# Designing a minibinder against a RelE/ParE family toxin

The target was a type II toxin-antitoxin system RelE/ParE family toxin from Bacillota.

Target sequence: MRYSVSVSDLAYEQYDKFLDYIYHTLLNPQAADSLMQDFDATIGILGMQAESFGYCKSEHLRKQGFHKIHFKRHRYLFVYRVKQDSVIVEGMYHELQDYENAIG

Starting minibinder sequence: NQKRKYSEAFLNRTGAMLAKRVKVGEERIKASGLSEEEAQKKIQALKERAQKKMQRHEAFFNAQQ

The predicted pose of the binder on its target:
Amino acid sequence: MRYSVSVSDLAYEQYDKFLDYIYHTLLNPQAADSLMQDFDATIGILGMQAESFGYCKSEHLRKQGFHKIHFKRHRYLFVYRVKQDSVIVEGMYHELQDYENAIG
Amino acid sequence: NQKRKYSEAFLNRTGAMLAKRVKVGEERIKASGLSEEEAQKKIQALKERAQKKMQRHEAFFNAQQ
Repeated sequence: MRYSVSVSDLAYEQYDKFLDYIYHTLLNPQAADSLMQDFDATIGILGMQAESFGYCKSEHLRKQGFHKIHFKRHRYLFVYRVKQDSVIVEGMYHELQDYENAIG
Repeated sequence: NQKRKYSEAFLNRTGAMLAKRVKVGEERIKASGLSEEEAQKKIQALKERAQKKMQRHEAFFNAQQ
């Protein structure tokens, strides 16, 4: 594992709200469970190759070092930063959100 | 039925996930350099948030019976 990956309180709250929506509103426990697996897999990818994924598009986020990585199975993404051998997942968003304006 | 089976699996996995998150968060709070009083307040808040989330899932599952 090349990077120590941590998840911010905000990113966990966003993740929990997505799970809650899928499970309680959409009544789809299979999709909720699948998202949990995809979340863990994406954390694993960051632990191995966090610097392989591009920066956010907006200039102010790019200058602050914000990267993004898309989930493989579901239309979610992490926004994260790399500091030496540490990765901090700063947020989790749906791809349809205006997430670059929601950060910071 | 199959939907109930997936709901039980989700509850079990979510419970394990939240327990691990609390343990990791507690370790980080203890290592953060906060005063003991501030650290304990954050640890308690972390545990309470996890408990509320689990209680909500359990209540929803029980209402589906």

Every structure and outcome here reflects a computer's prediction of the interface rather than a laboratory measurement.

## 1. His57 to Tyr

The first candidate changed His57 to Tyr, and the prediction was enhanced binding. On the binder's second helix, the histidine had rested against the target's His24 and hydrogen-bonded to it. Tyrosine lay against the target's Asp20, Tyr23 and His24 and bonded to the Asp20 backbone instead. Its larger ring probably covered this patch better, and the candidate became the current lead.

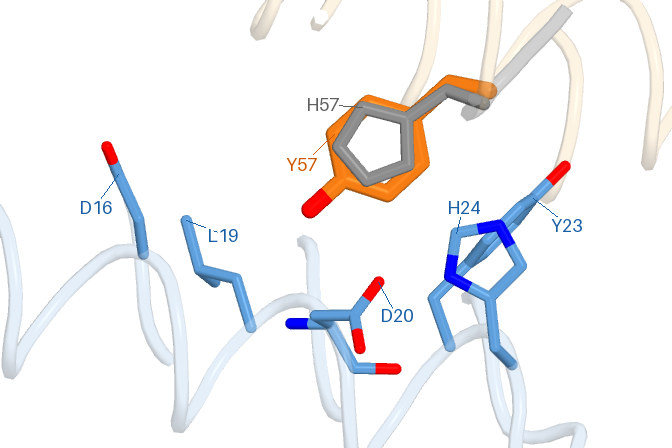
His57 to Tyr, with the old side chain in gray, the new one in orange, and target residues including Asp20, Tyr23 and His24 in blue. Dashes in these pictures mark polar contacts in a single prediction; the description keeps to bonds found in a majority of the models.

## 2. Arg21 to Pro

Arg21 to Pro greatly weakened predicted binding. The arginine, on the first helix, had touched the target's Tyr12 and formed a salt bridge with its Asp16. With proline, the binder could not be placed reliably. Proline removes the charge and tends to disrupt helices, and either effect might have been responsible.

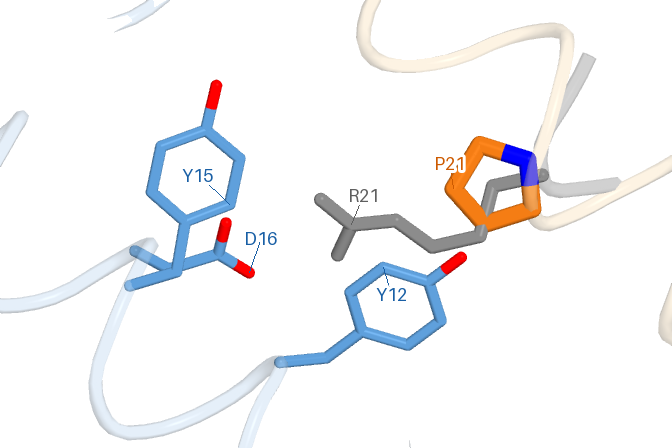
Arg21 to Pro, laid onto the earlier design's pose beside target Tyr12, Tyr15 and Asp16.

## 3. Ala9 to Lys, Arg13 to Phe and Arg21 to Trp

Once Ala9 to Lys, Arg13 to Phe and Arg21 to Trp were made, the modelled interaction was severely undermined. No dependable bound arrangement emerged. On the lead's first helix, Ala9 had only grazed the target's Asp33, while Arg13 and Arg21 had paired with target Asp33 and Asp16, respectively. Losing those salt bridges was a plausible cause, though no replacement could be blamed individually.

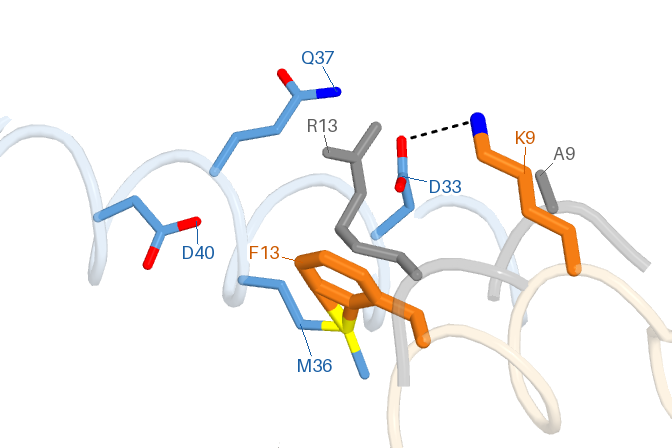
Arg13 to Phe and Ala9 to Lys, near target Asp33, Met36 and Gln37.

## 4. Lys3 to Ile, Arg28 to Asn and Tyr57 to Trp

For Lys3 to Ile, Arg28 to Asn and Tyr57 to Trp, the computed result was weaker binding. Isoleucine lost the lysine's hydrogen bond to the backbone of target Leu27 and barely reached nearby Pro29. Binder position 28 had little contact to lose. Tryptophan still lay against the target's Tyr23 and His24, and the first helix gained contact with target Leu19 and Met36, but the combination fell short and was dropped.

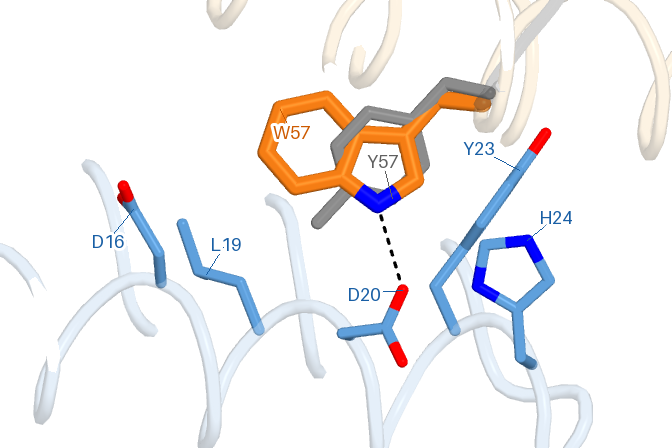
Tyr57 to Trp, beside target Asp20, Tyr23 and His24.

## 5. Lys53 to Tyr

In the Lys53 to Tyr candidate, predicted recognition of the target was far poorer. The lysine, on the second helix, had formed a salt bridge with the target's Asp16. With tyrosine, the binder's placement became uncertain, so the contacts could not show whether the lost charge or the bulky ring was the problem.

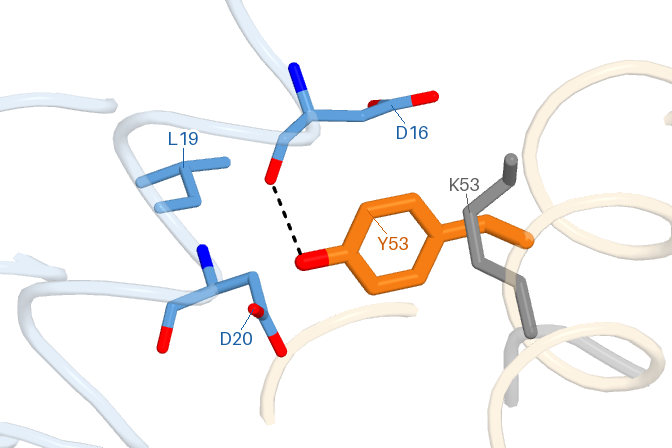
Lys53 to Tyr, near target Asp16, Leu19 and Asp20.

## 6. Lys53 to Arg, Arg56 to Met and Phe60 to Leu

With Lys53 to Arg, Arg56 to Met and Phe60 to Leu, the binder was expected to hold much more loosely than the current lead. Arg53 paired with both Asp16 and Asp20 of the target, but Met56 gave up a salt bridge to that Asp20 and a hydrogen bond to target His24. Where Phe60 had covered the target's Tyr23, His24 and Leu27, leucine reached only Tyr23. The binder's Lys3 also lost its hydrogen bond. Together, these losses apparently outweighed the gain.

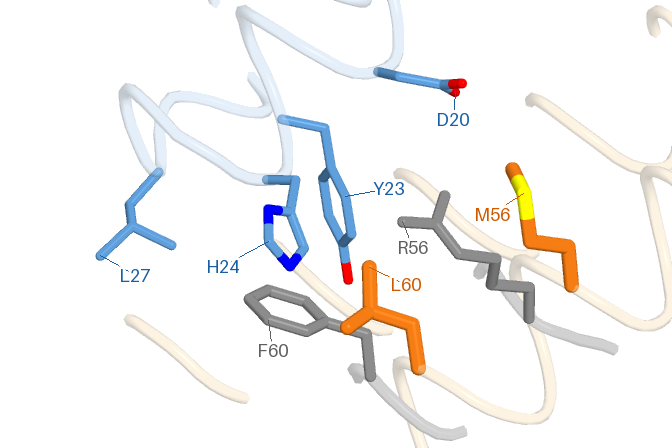
Phe60 to Leu and Arg56 to Met, with target Asp20, Tyr23, His24 and Leu27.

## 7. Tyr6 to Glu, Thr14 to Leu and Arg56 to Lys

This candidate combined Tyr6 to Glu, Thr14 to Leu and Arg56 to Lys, and the prediction was enhanced binding. Glutamate kept the tyrosine's contacts with target Pro29 and Gln30. Leucine settled against the target's Met36, which threonine had only brushed. Lysine preserved the salt bridge to target Asp20, though not the hydrogen bond to His24.

Better hydrophobic packing on the target's methionine was an appealing explanation, but no candidate tested it alone. All three replacements were carried forward, joining Tyr57 in the current lead.

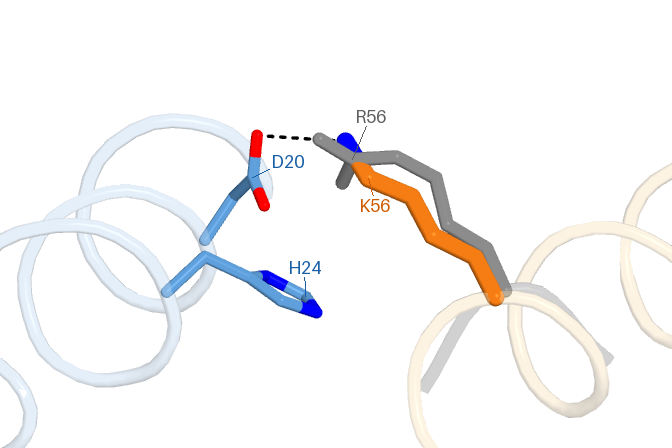
Arg56 to Lys, beside target Asp20 and His24.

## 8. Glu6 to Phe, Leu14 to Thr and Tyr57 to Pro

Glu6 to Phe, Leu14 to Thr and Tyr57 to Pro together sharply weakened predicted binding, leaving no trustworthy pose. Proline removed the ring that had met the target's Tyr23 and His24, and it may have distorted the second helix. It was the likeliest culprit, since earlier leads had managed with Thr14 and an aromatic residue at binder position 6.

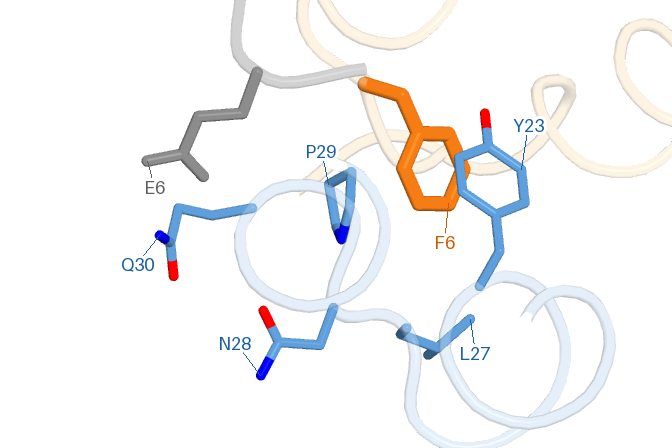
Glu6 to Phe, laid onto the earlier design's pose near target Leu27, Pro29 and Gln30.

## 9. Phe60 to Thr

Once Phe60 was changed to Thr, the modelled interaction was undermined. Threonine still touched the target's Tyr23 and hydrogen-bonded to its His24, but no longer reached its Leu27. Elsewhere, the binder's Lys53 switched from target Asp16 to Asp20, and binder Lys56 lost its salt bridge. New hydrogen bonds from the binder's Ser7 and Tyr57 seemingly could not make up for a broad nonpolar ring.

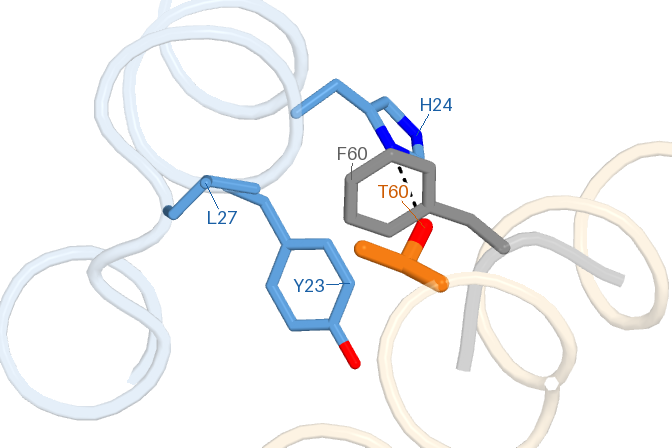
Phe60 to Thr, with target Tyr23, His24 and Leu27.

## 10. Phe10 to Trp, Met17 to Ile and Tyr57 to Asn

For Phe10 to Trp, Met17 to Ile and Tyr57 to Asn, computed binding was much weaker. On the first helix, tryptophan retained the target's Tyr23, Ala32 and Met36 but lost Asp33, while the shorter, branched isoleucine no longer reached target Tyr15. Asparagine hydrogen-bonded to the target's Asp20 and His24 but supplied none of the tyrosine's packing. Thinner packing along both helices may have explained the drop.

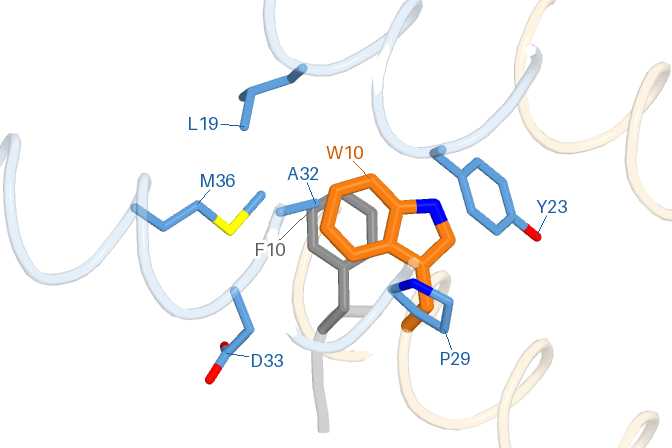
Phe10 to Trp, among target Tyr23, Ala32, Asp33 and Met36.

## 11. Ala9 to Tyr

In the Ala9 to Tyr candidate, predicted recognition was essentially unchanged. Tyrosine made fuller contact with the target's Asp33, but binder Arg13 lost touch with target Met36 and Gln37, as did binder Glu6 with target Gln30. The gain and losses may have cancelled, and the current lead kept its alanine.

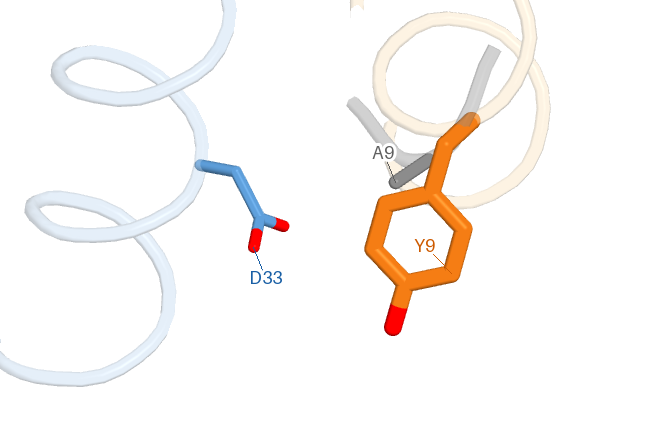
Ala9 to Tyr, beside target Asp33.

## 12. Phe61 to Tyr

With Phe61 to Tyr, expected binding was on par with the current lead. Either ring, near the end of the second helix, only skimmed the target's Tyr23, so the added hydroxyl presumably had little to do. Phenylalanine stayed.

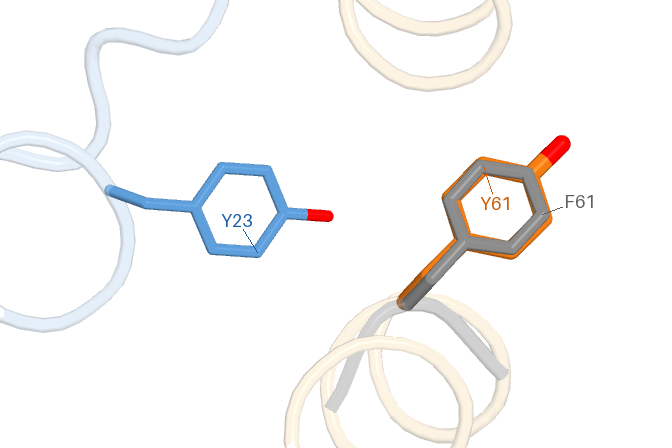
Phe61 to Tyr, near target Tyr23.

## 13. Tyr57 to Thr

Next came Tyr57 to Thr, and the prediction was reduced binding. Threonine kept contact with the target's Tyr23 but lost His24 and the hydrogen bond to the Asp20 backbone. The binder's Lys53 again moved from target Asp16 to Asp20, while its Lys56 lost a salt bridge. This lone replacement suggested that the tyrosine's reach mattered, and that a hydroxyl on a short side chain was no substitute.

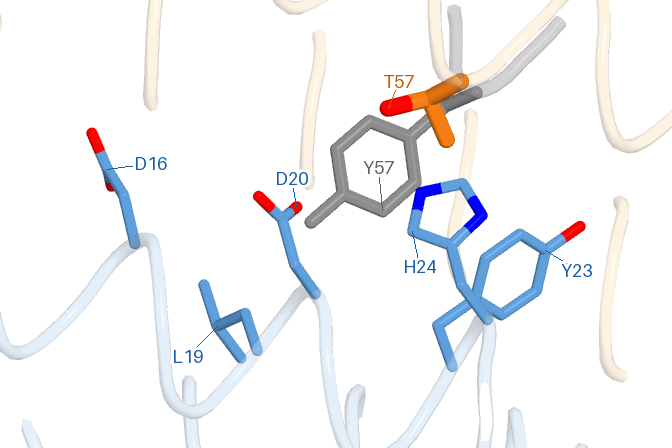
Tyr57 to Thr, with target Asp16, Asp20, Tyr23 and His24.

## 14. Glu6 to Arg

Glu6 to Arg had no appreciable effect on predicted binding. Arginine rested on the same target residues, Pro29 and Gln30, and added a hydrogen bond to the latter. Both are uncharged, which may explain why reversing the charge mattered so little. The current lead kept glutamate.

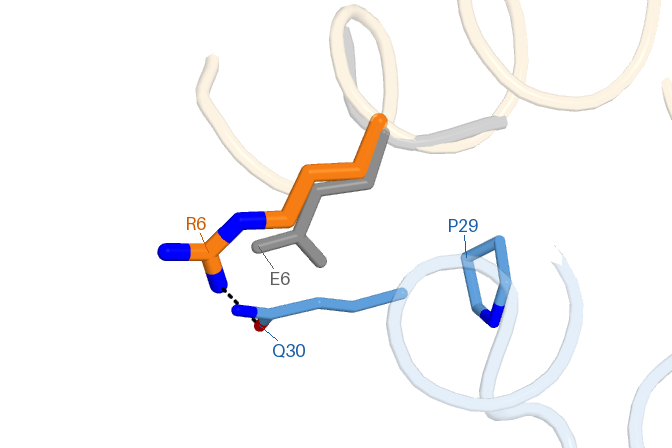
Glu6 to Arg, beside target Pro29 and Gln30.

## 15. Lys53 to Glu

Once Lys53 was changed to Glu, the modelled interaction remained about as strong as the current lead's. The contacts did not explain this, since a salt bridge to the target's Asp16 gave way to neighboring negative charges. That bridge therefore seemed dispensable, and tyrosine's earlier result here more likely reflected size or shape. Lysine was retained.

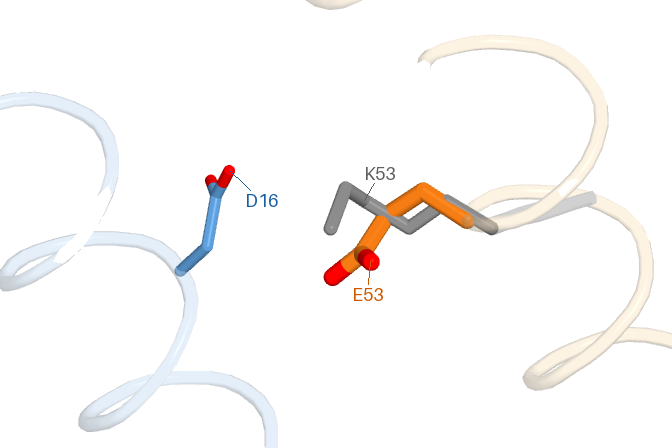
Lys53 to Glu, near target Asp16.

## 16. Ser7 to Thr, Tyr57 to Leu and Phe61 to Tyr

For Ser7 to Thr, Tyr57 to Leu and Phe61 to Tyr, the computed result was far weaker binding. Threonine kept the serine's contact with target Pro29 and added Tyr23, while the binder's Glu6 slipped off that proline. Leucine still met the target's Tyr23 and His24 but could not hydrogen-bond to the Asp20 backbone. Since Phe61 to Tyr had been neutral alone, suspicion fell on losing Tyr57, although Thr7 could have contributed.

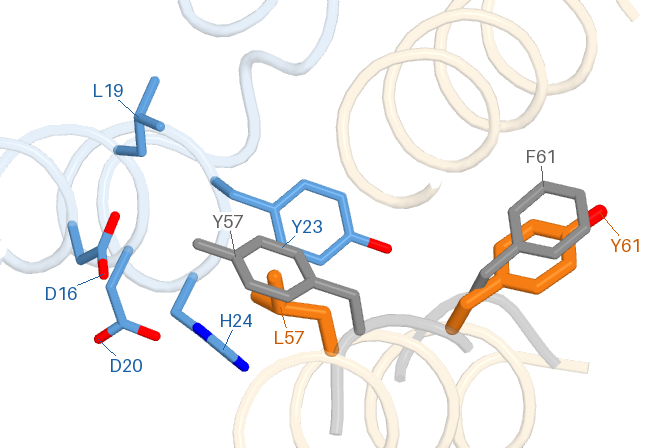
Tyr57 to Leu and Phe61 to Tyr, with target Asp20, Tyr23 and His24.

## What this target wants from a binder

The best design was candidate 7, carrying Tyr6 to Glu, Thr14 to Leu, Arg56 to Lys and His57 to Tyr. It was predicted to bind far better than the starting design, with a confidently modelled interface.

Final sequence: NQKRKESEAFLNRLGAMLAKRVKVGEERIKASGLSEEEAQKKIQALKERAQKKMQKYEAFFNAQQ

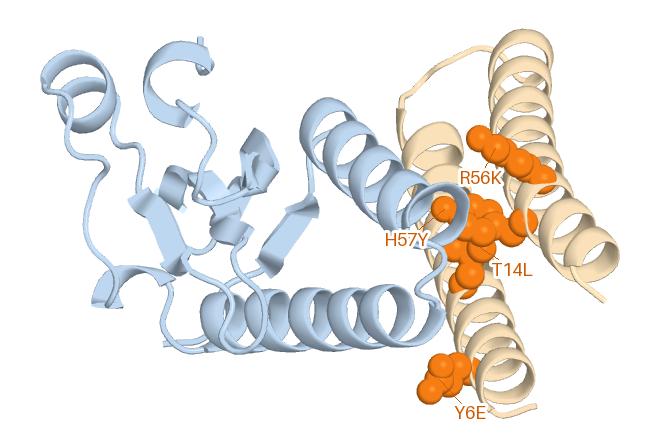
The final complex, with the target in pale blue, the binder in pale orange, and side chains that differ from the start as orange spheres.

The predictions most clearly favored aromatic side chains over the target's Tyr23 and His24. At binder position 57, tyrosine combined packing with a hydrogen bond to the target's backbone, and it beat both histidine and threonine. At position 60, phenylalanine extended to target Leu27 and beat threonine.

On the first helix, the favored design gathered nonpolar Phe10, Leu14 and Met17 around the target's Met36, though these were only ever changed alongside other residues. Its positively charged Arg13, Arg21 and Lys56 met the target's Asp33, Asp16 and Asp20, respectively, and its Lys3 bonded to the backbone of target Leu27. Every candidate that removed one of these charges fared worse, although none isolated charge as the cause.

Binder positions 6 and 53 tolerated charge reversal, and positions 9 and 61 accepted tyrosine, all without predicted gain. The predictions argued against proline within either helix, tyrosine at position 53, and smaller side chains in place of the binder's Tyr57 and Phe60.